Q: The target is a YCII-related domain-containing protein from a Rhodospirillaceae bacterium: MRYALVRRDRPGREEQRAKLQPAHVAYQEPFLKLMVYGGGLVKEGIDISSDVDIRDITGNVIVFEADRKTVEDFHRNDPYTLENMFEFAIIEPVWQRVPDPDAD

The starting binder is this nanobody, numbered sequentially along its chain: EVQLVESGGGLVQAGGSLGLSCSASGLTSSIFFTGWYRQAPGKQREFVARITRDGTTNYADTVKGRFTISRDNAKNTVYLQMNSLKPEDTAVYYCSSLDKEAKFYWGQGTLVTVSS

The two are predicted to dock like this:
Amino acid sequence: MRYALVRRDRPGREEQRAKLQPAHVAYQEPFLKLMVYGGGLVKEGIDISSDVDIRDITGNVIVFEADRKTVEDFHRNDPYTLENMFEFAIIEPVWQRVPDPDAD
Amino acid sequence: EVQLVESGGGLVQAGGSLGLSCSASGLTSSIFFTGWYRQAPGKQREFVARITRDGTTNYADTVKGRFTISRDNAKNTVYLQMNSLKPEDTAVYYCSSLDKEAKFYWGQGTLVTVSS
């Protein structure tokens, strides 16, 4: 089953995100094989053709191949969440239409 | 000074059990999680198990169902119960904690040898 986790940072959390990134990277490592898609949400106008400055990231979107409980546990225990960085989070089941999930 | 001290390592026959402990001292910040990693000779250090602030546990697939992590907050100690041990579990086992300042702490490691 696929679930989307979408999170947006509270305003003014750029330095907090930068400080916590190494903790978040270490935290997420065992979950990476469950992530079908993952990316950072970025401020408008940011050039994404190269590495994005961590301070220009304002949230994320991740699609997991896992059950709801796994995604809820991932979000709840994320260092970002534990330090109250997000103003909201959405966890919802996903029916992928594009790209065609049956295409190789 | 933050210190993590592992104990309980040793030699055990395949199919046997062994309990490891990790005693923490000097921690002044909140901890995001504490866990166990292992490194076999000639291999990269790999994740084994961890326990988060709210008590949620995560396991590597290779140990799931055989290993159990637990915590005693009063003693600042984290335990790894290892059952149904296999020769492939032979490694130096390291305790690690990650604090809210994004700093990792590592113990010195304790050797577990599983004989066939």

All structures and binding outcomes here are computed, not measured.

What does the binder substitution Asp54Gly in CDR2 do?

A: It is expected to hurt badly. Asp54 forms a salt bridge with the target's Arg76, which glycine cannot make, and the variant has no reliable pose.

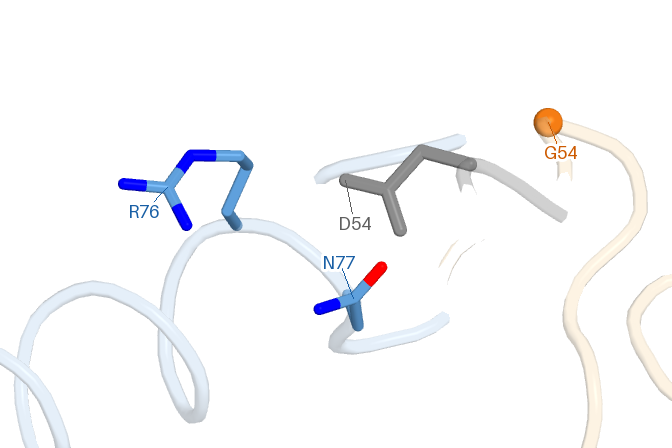
Asp54Gly is shown with the old side chain gray, the new residue orange, and the target's Arg76 and Asn77 blue. Only one of the repeated predictions is pictured each time, with dashes for its possible hydrogen bonds; some don't hold up in repeat predictions, and the text doesn't count them.

Q: What about Phe32Leu in CDR1, Arg53Leu in CDR2 and Glu101Pro in CDR3?

A: Predicted affinity is far lower, and the binder's placement becomes uncertain. Phe32 normally nestles among the target's Leu20, Ala23, Pro79, Leu82 and Glu83, while Glu101 pairs with the target's Lys19 and Arg53 only grazes the surface. This round cannot separate their effects.

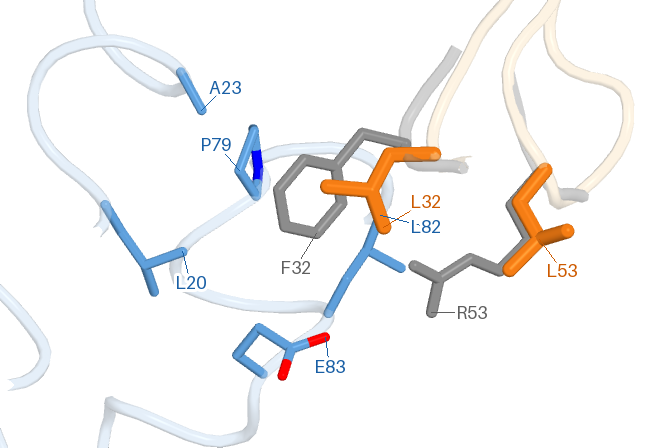
Phe32Leu and Arg53Leu are laid onto the earlier pose beside the target's Leu20, Leu82 and Glu83.

Q: And Phe32Leu alone?

A: Computed binding drops sharply, again without a dependable pose. Leucine is hydrophobic too, so that largely nonpolar target patch probably needs the breadth and flat shape of the ring.

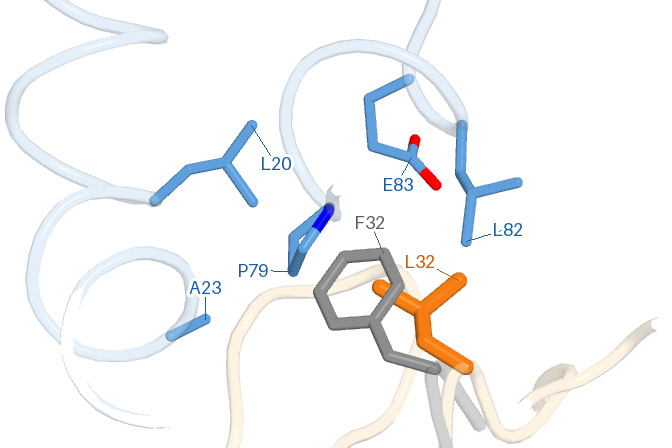
Phe32Leu appears with the target's Leu20, Ala23, Pro79, Leu82 and Glu83.

Q: How do Thr28Val, Thr56Asn and Ala102Gly fare, one in each CDR?

A: They are expected to hurt greatly, and no clear complex emerges. Of the original three, only Thr56 is well engaged, touching the target's Asp73 and hydrogen bonding to its Arg76 and Asn77. Disturbing those bonds is a plausible cause, though not an isolated one.

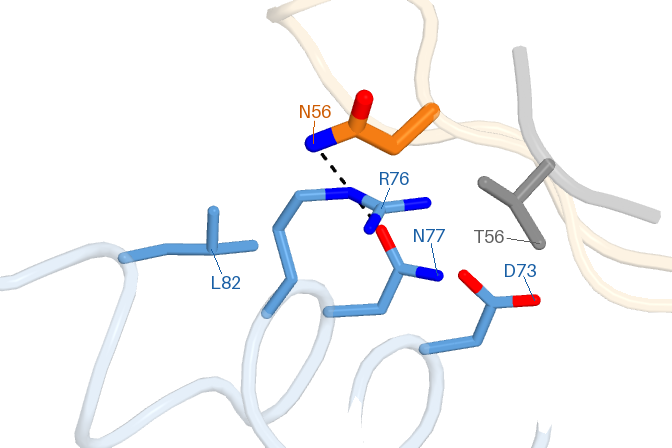
Thr56Asn appears with the target's Asp73, Arg76 and Asn77.

Q: What happens with Phe32Gly plus Arg50Gly and Thr52Gly in CDR2?

A: Predicted affinity falls steeply, with no settled pose. Besides the Phe32 ring, the glycines remove the Arg50 side chain from the target's Tyr27 and Pro30, and the Thr52 hydrogen bond to its Asn77. The starting design remains the running best.

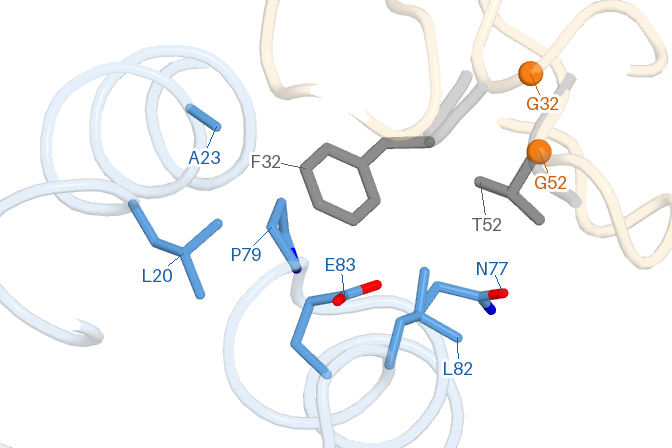
Phe32Gly and Thr52Gly are laid onto the earlier pose near the target's Asn77, Pro79 and Leu82.

Q: And Arg50Gln, Thr52Tyr and Asn58Tyr, all in CDR2?

A: Computed binding goes up greatly, making this the running best. Gln50 gives up arginine's hydrogen bond to the target's Tyr27 backbone. Tyr52 trades a hydrogen bond with the target's Asn77 for packing against its Tyr27, Phe31 and Asn77. Tyr58 rests on the target's Pro30 and Phe31, where asparagine only brushed Phe31. Covering this ring-rich surface seems to outweigh the lost bonds, though no single substitution can take the credit.

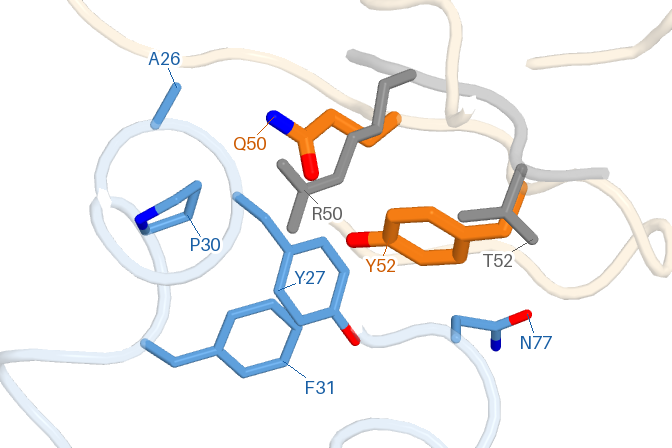
Arg50Gln and Thr52Tyr appear with the target's Tyr27, Pro30, Phe31 and Asn77.

Q: On that design, what does Ala102Pro in CDR3 do?

A: It is expected to help, and joins the running best. Alanine touches the target's Pro22 and Ala23, whereas proline lies against its Lys19 and Ala23. The binder's Phe33 gains contact with the target's Ala26, although the Glu101 salt bridge to the target's Lys19 disappears. Proline may stiffen the loop in a useful shape.

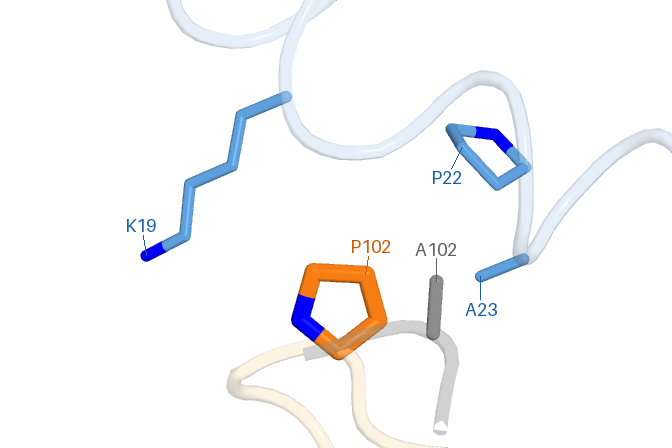
Ala102Pro appears with the target's Lys19, Pro22 and Ala23.

Q: What about Phe32Thr and Tyr52Arg, with Leu98Ile in CDR3?

A: Predicted affinity is much lower, and no pose is trustworthy. Two packed rings become polar or charged, while the side chain on the target's Ala23 changes its branching. Lost nonpolar packing is a likely explanation.

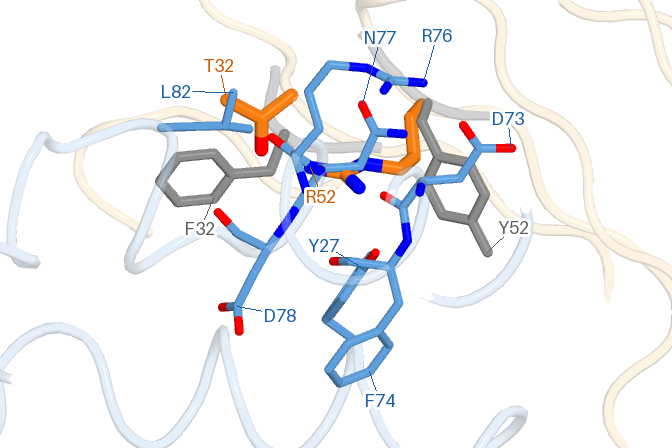
Phe32Thr and Tyr52Arg are laid onto the earlier pose near the target's Tyr27, Asn77 and Leu82.

Q: And Tyr52Ser, with Pro102Asp and Phe104Asp in CDR3?

A: These are expected to hurt severely, leaving the complex unresolved. Pro102 and Phe104 cover the target's Ala23 and Ala26, respectively, and those methyl groups would offer buried charges no partner. Serine also lacks the reach of Tyr52.

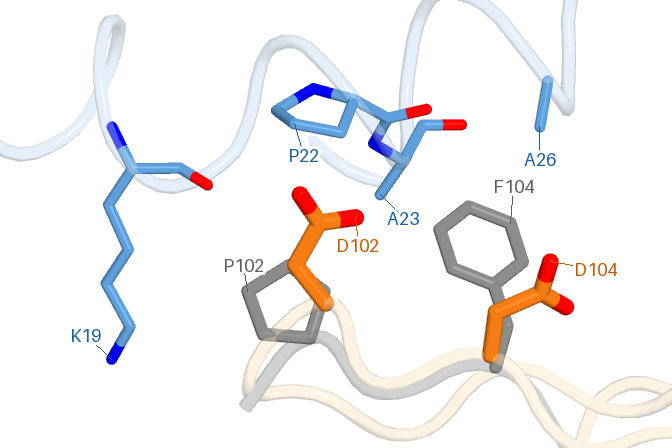
Pro102Asp and Phe104Asp are laid onto the earlier pose beside the target's Lys19, Pro22, Ala23 and Ala26.

Q: How does Phe32Trp compare?

A: Computed binding goes down. Tryptophan keeps most of phenylalanine's contacts but loses the target's Ala23, while the binder's Tyr58 picks up the target's Leu34. The larger ring apparently fits the patch less well.

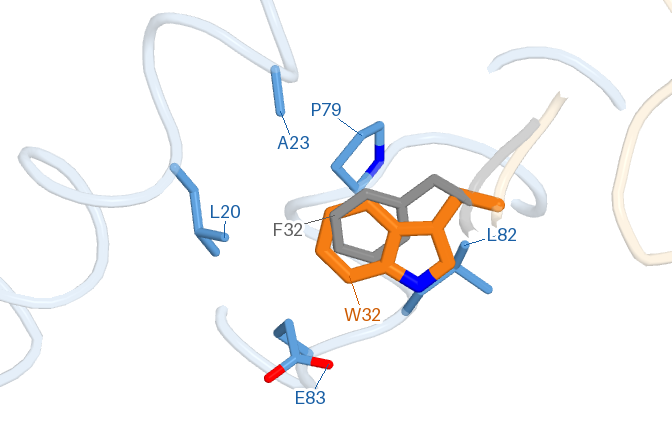
Phe32Trp appears with the target's Leu20, Ala23, Pro79, Leu82 and Glu83.

Q: What does Asp54Gly do on the present running best?

A: Predicted affinity is again far lower. Here Asp54 has both the salt bridge to the target's Arg76 and a hydrogen bond to its Asn77, while glycine makes no lasting contact.

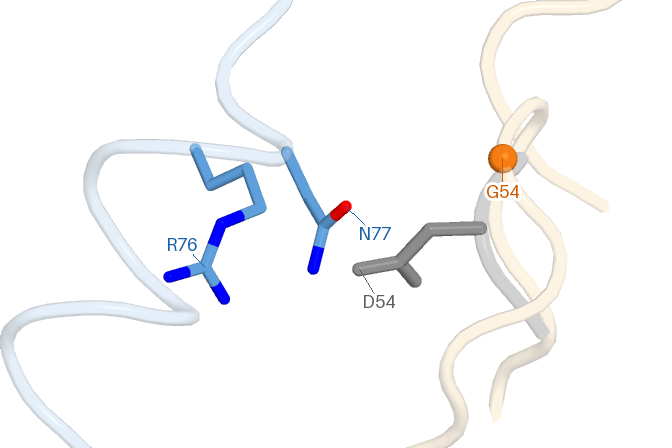
Asp54Gly appears with the target's Arg76 and Asn77.

Q: What about Phe32Lys, Tyr52Phe and Phe104Leu?

A: Computed binding falls a long way, without a convincing pose. Lysine brings a charge to the mostly nonpolar patch, probably the harshest change, but the binder also loses the Tyr52 hydroxyl and its ring on the target's Ala26.

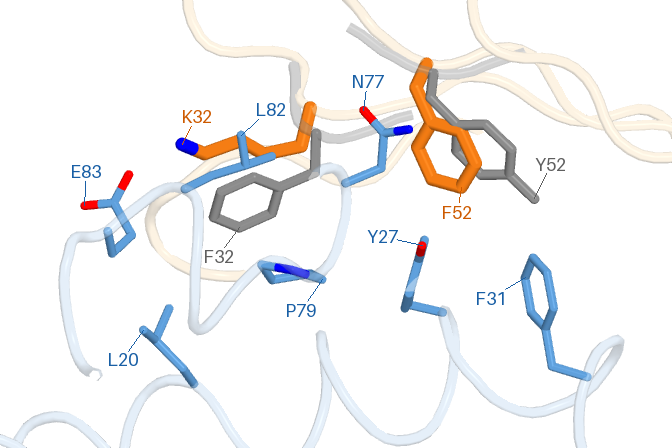
Phe32Lys and Tyr52Phe are laid onto the earlier pose near the target's Tyr27, Phe31, Pro79 and Leu82.

Q: And Asp54Asn?

A: It is expected to hurt a great deal. Asparagine keeps the hydrogen bond to the target's Asn77 but loses the salt bridge, and the binder's Tyr52 slips off the target's Phe31. Since aspartate and asparagine are nearly the same size, the negative charge appears to matter.

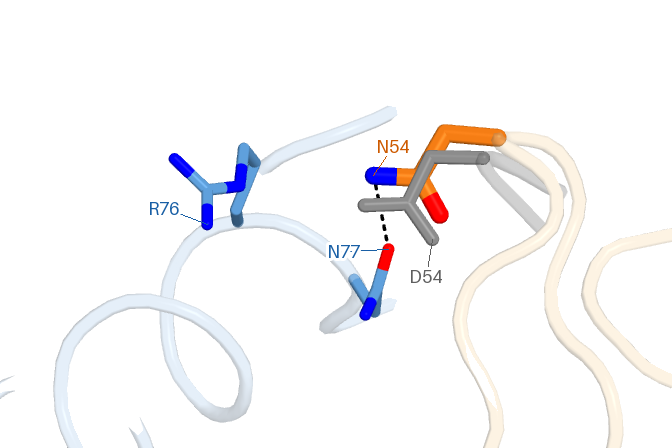
Asp54Asn appears with the target's Arg76 and Asn77.

Q: How do Phe32Val and Phe33Tyr in CDR1 fare with Pro102Gly?

A: Predicted affinity is much lower, and the binder cannot be placed with confidence. Valine may underfill the Phe32 site, tyrosine adds a hydroxyl near the target's Ala26 and Tyr27, and glycine may loosen CDR3. Any of them could contribute.

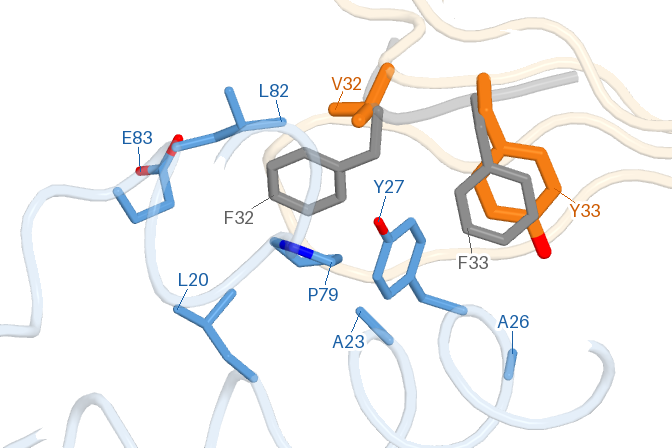
Phe32Val and Phe33Tyr are laid onto the earlier pose near the target's Ala23, Ala26, Tyr27 and Pro79.

Q: And Phe32Pro, Tyr52Leu and Tyr58Gln?

A: Computed binding drops heavily, with no reliable arrangement. Three aromatic rings go at once, presumably weakening packing both around the target's Pro79 and around its Phe31.

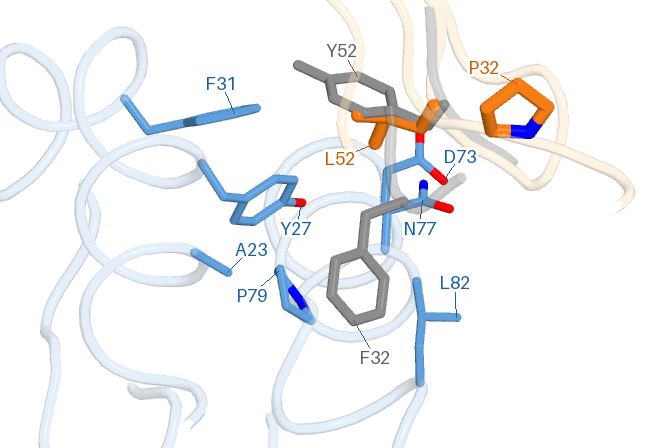
Phe32Pro and Tyr52Leu are laid onto the earlier pose near the target's Tyr27, Phe31, Asn77 and Pro79.

Q: What does Asp54Glu do?

A: Predicted affinity is lower. Glutamate keeps the charge yet holds neither the target's Arg76 nor its Asn77 steadily. The extra methylene probably puts the carboxylate out of position.

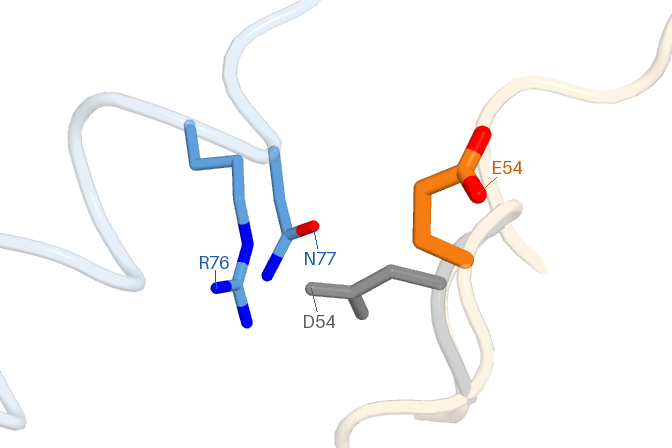
Asp54Glu appears with the target's Arg76 and Asn77.

Q: What about Phe32Ile, Gln50Asn and Tyr58Ile?

A: They are expected to hurt badly. Ile32 reaches only the target's Pro79 and Leu82, and the binder's Thr56 loses its hydrogen bond to the target's Asn77. Ile58 keeps tyrosine's packing partners and position 50 stays marginal, so suspicion falls mainly on position 32.

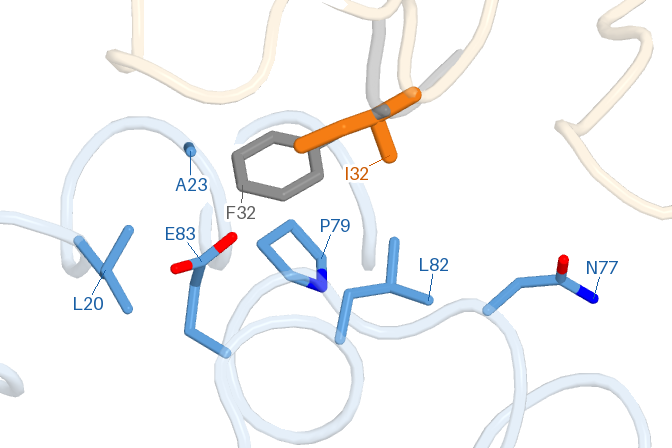
Phe32Ile appears with the target's Leu20, Ala23, Pro79, Leu82 and Glu83.

Q: And Tyr52Asn and Tyr59Gln in CDR2, with Leu98Val?

A: Computed binding goes up, and this becomes the running best. Asn52 keeps contact with the target's Asn77 while leaving its Tyr27 and Phe31. Gln59 grazes the target's Lys33, where tyrosine had no steady contact, and Val98 stays on the target's Ala23. The binder's Asp54 gains a backbone hydrogen bond to the target's Asn77, which may offset the lost ring, but the contacts do not fully explain the gain.

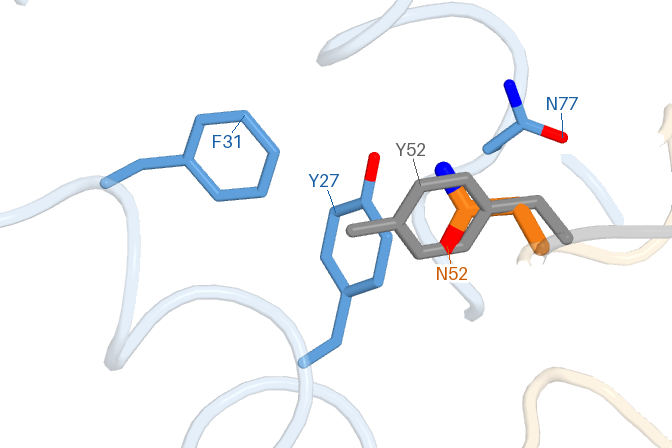
Tyr52Asn appears with the target's Tyr27, Phe31 and Asn77.

Q: Which design is best overall?

A: The one carrying Arg50Gln, Thr52Asn, Asn58Tyr, Tyr59Gln, Leu98Val and Ala102Pro, with a confidently modelled interface and far higher predicted affinity than the start: EVQLVESGGGLVQAGGSLGLSCSASGLTSSIFFTGWYRQAPGKQREFVAQINRDGTTYQADTVKGRFTISRDNAKNTVYLQMNSLKPEDTAVYYCSSVDKEPKFYWGQGTLVTVSS

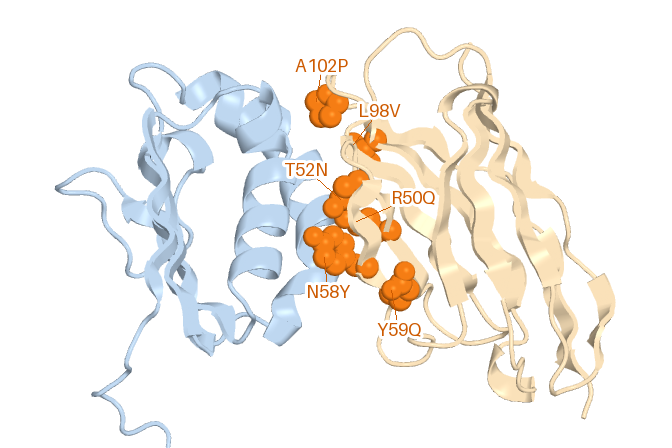
The final complex shows the target in pale blue and the binder in pale orange, with side chains that differ from the start as orange spheres.

Q: What does this target want from a binder?

A: The predictions favor two anchors: phenylalanine at binder position 32, against the target's Leu20, Ala23, Pro79, Leu82 and Glu83, and aspartate at 54, with the charge and length to engage the target's Arg76 and Asn77.

They also favor nonpolar cover along the target's helical stretch from Lys19 to Phe31, supplied by the binder's Phe33, Phe47, Tyr58, Val98, Pro102 and Phe104, though only Pro102 is tested alone. Binder position 52 accepts tyrosine or asparagine, given the accompanying substitutions. The binder's Thr56 keeps a hydrogen bond to the target's Asn77, and its Asp61 a salt bridge to the target's Lys33.

The predictions argue against shrinking or enlarging Phe32, against neutralizing or lengthening Asp54 and, less certainly, against putting charges on the nonpolar patches or replacing packed side chains with glycine.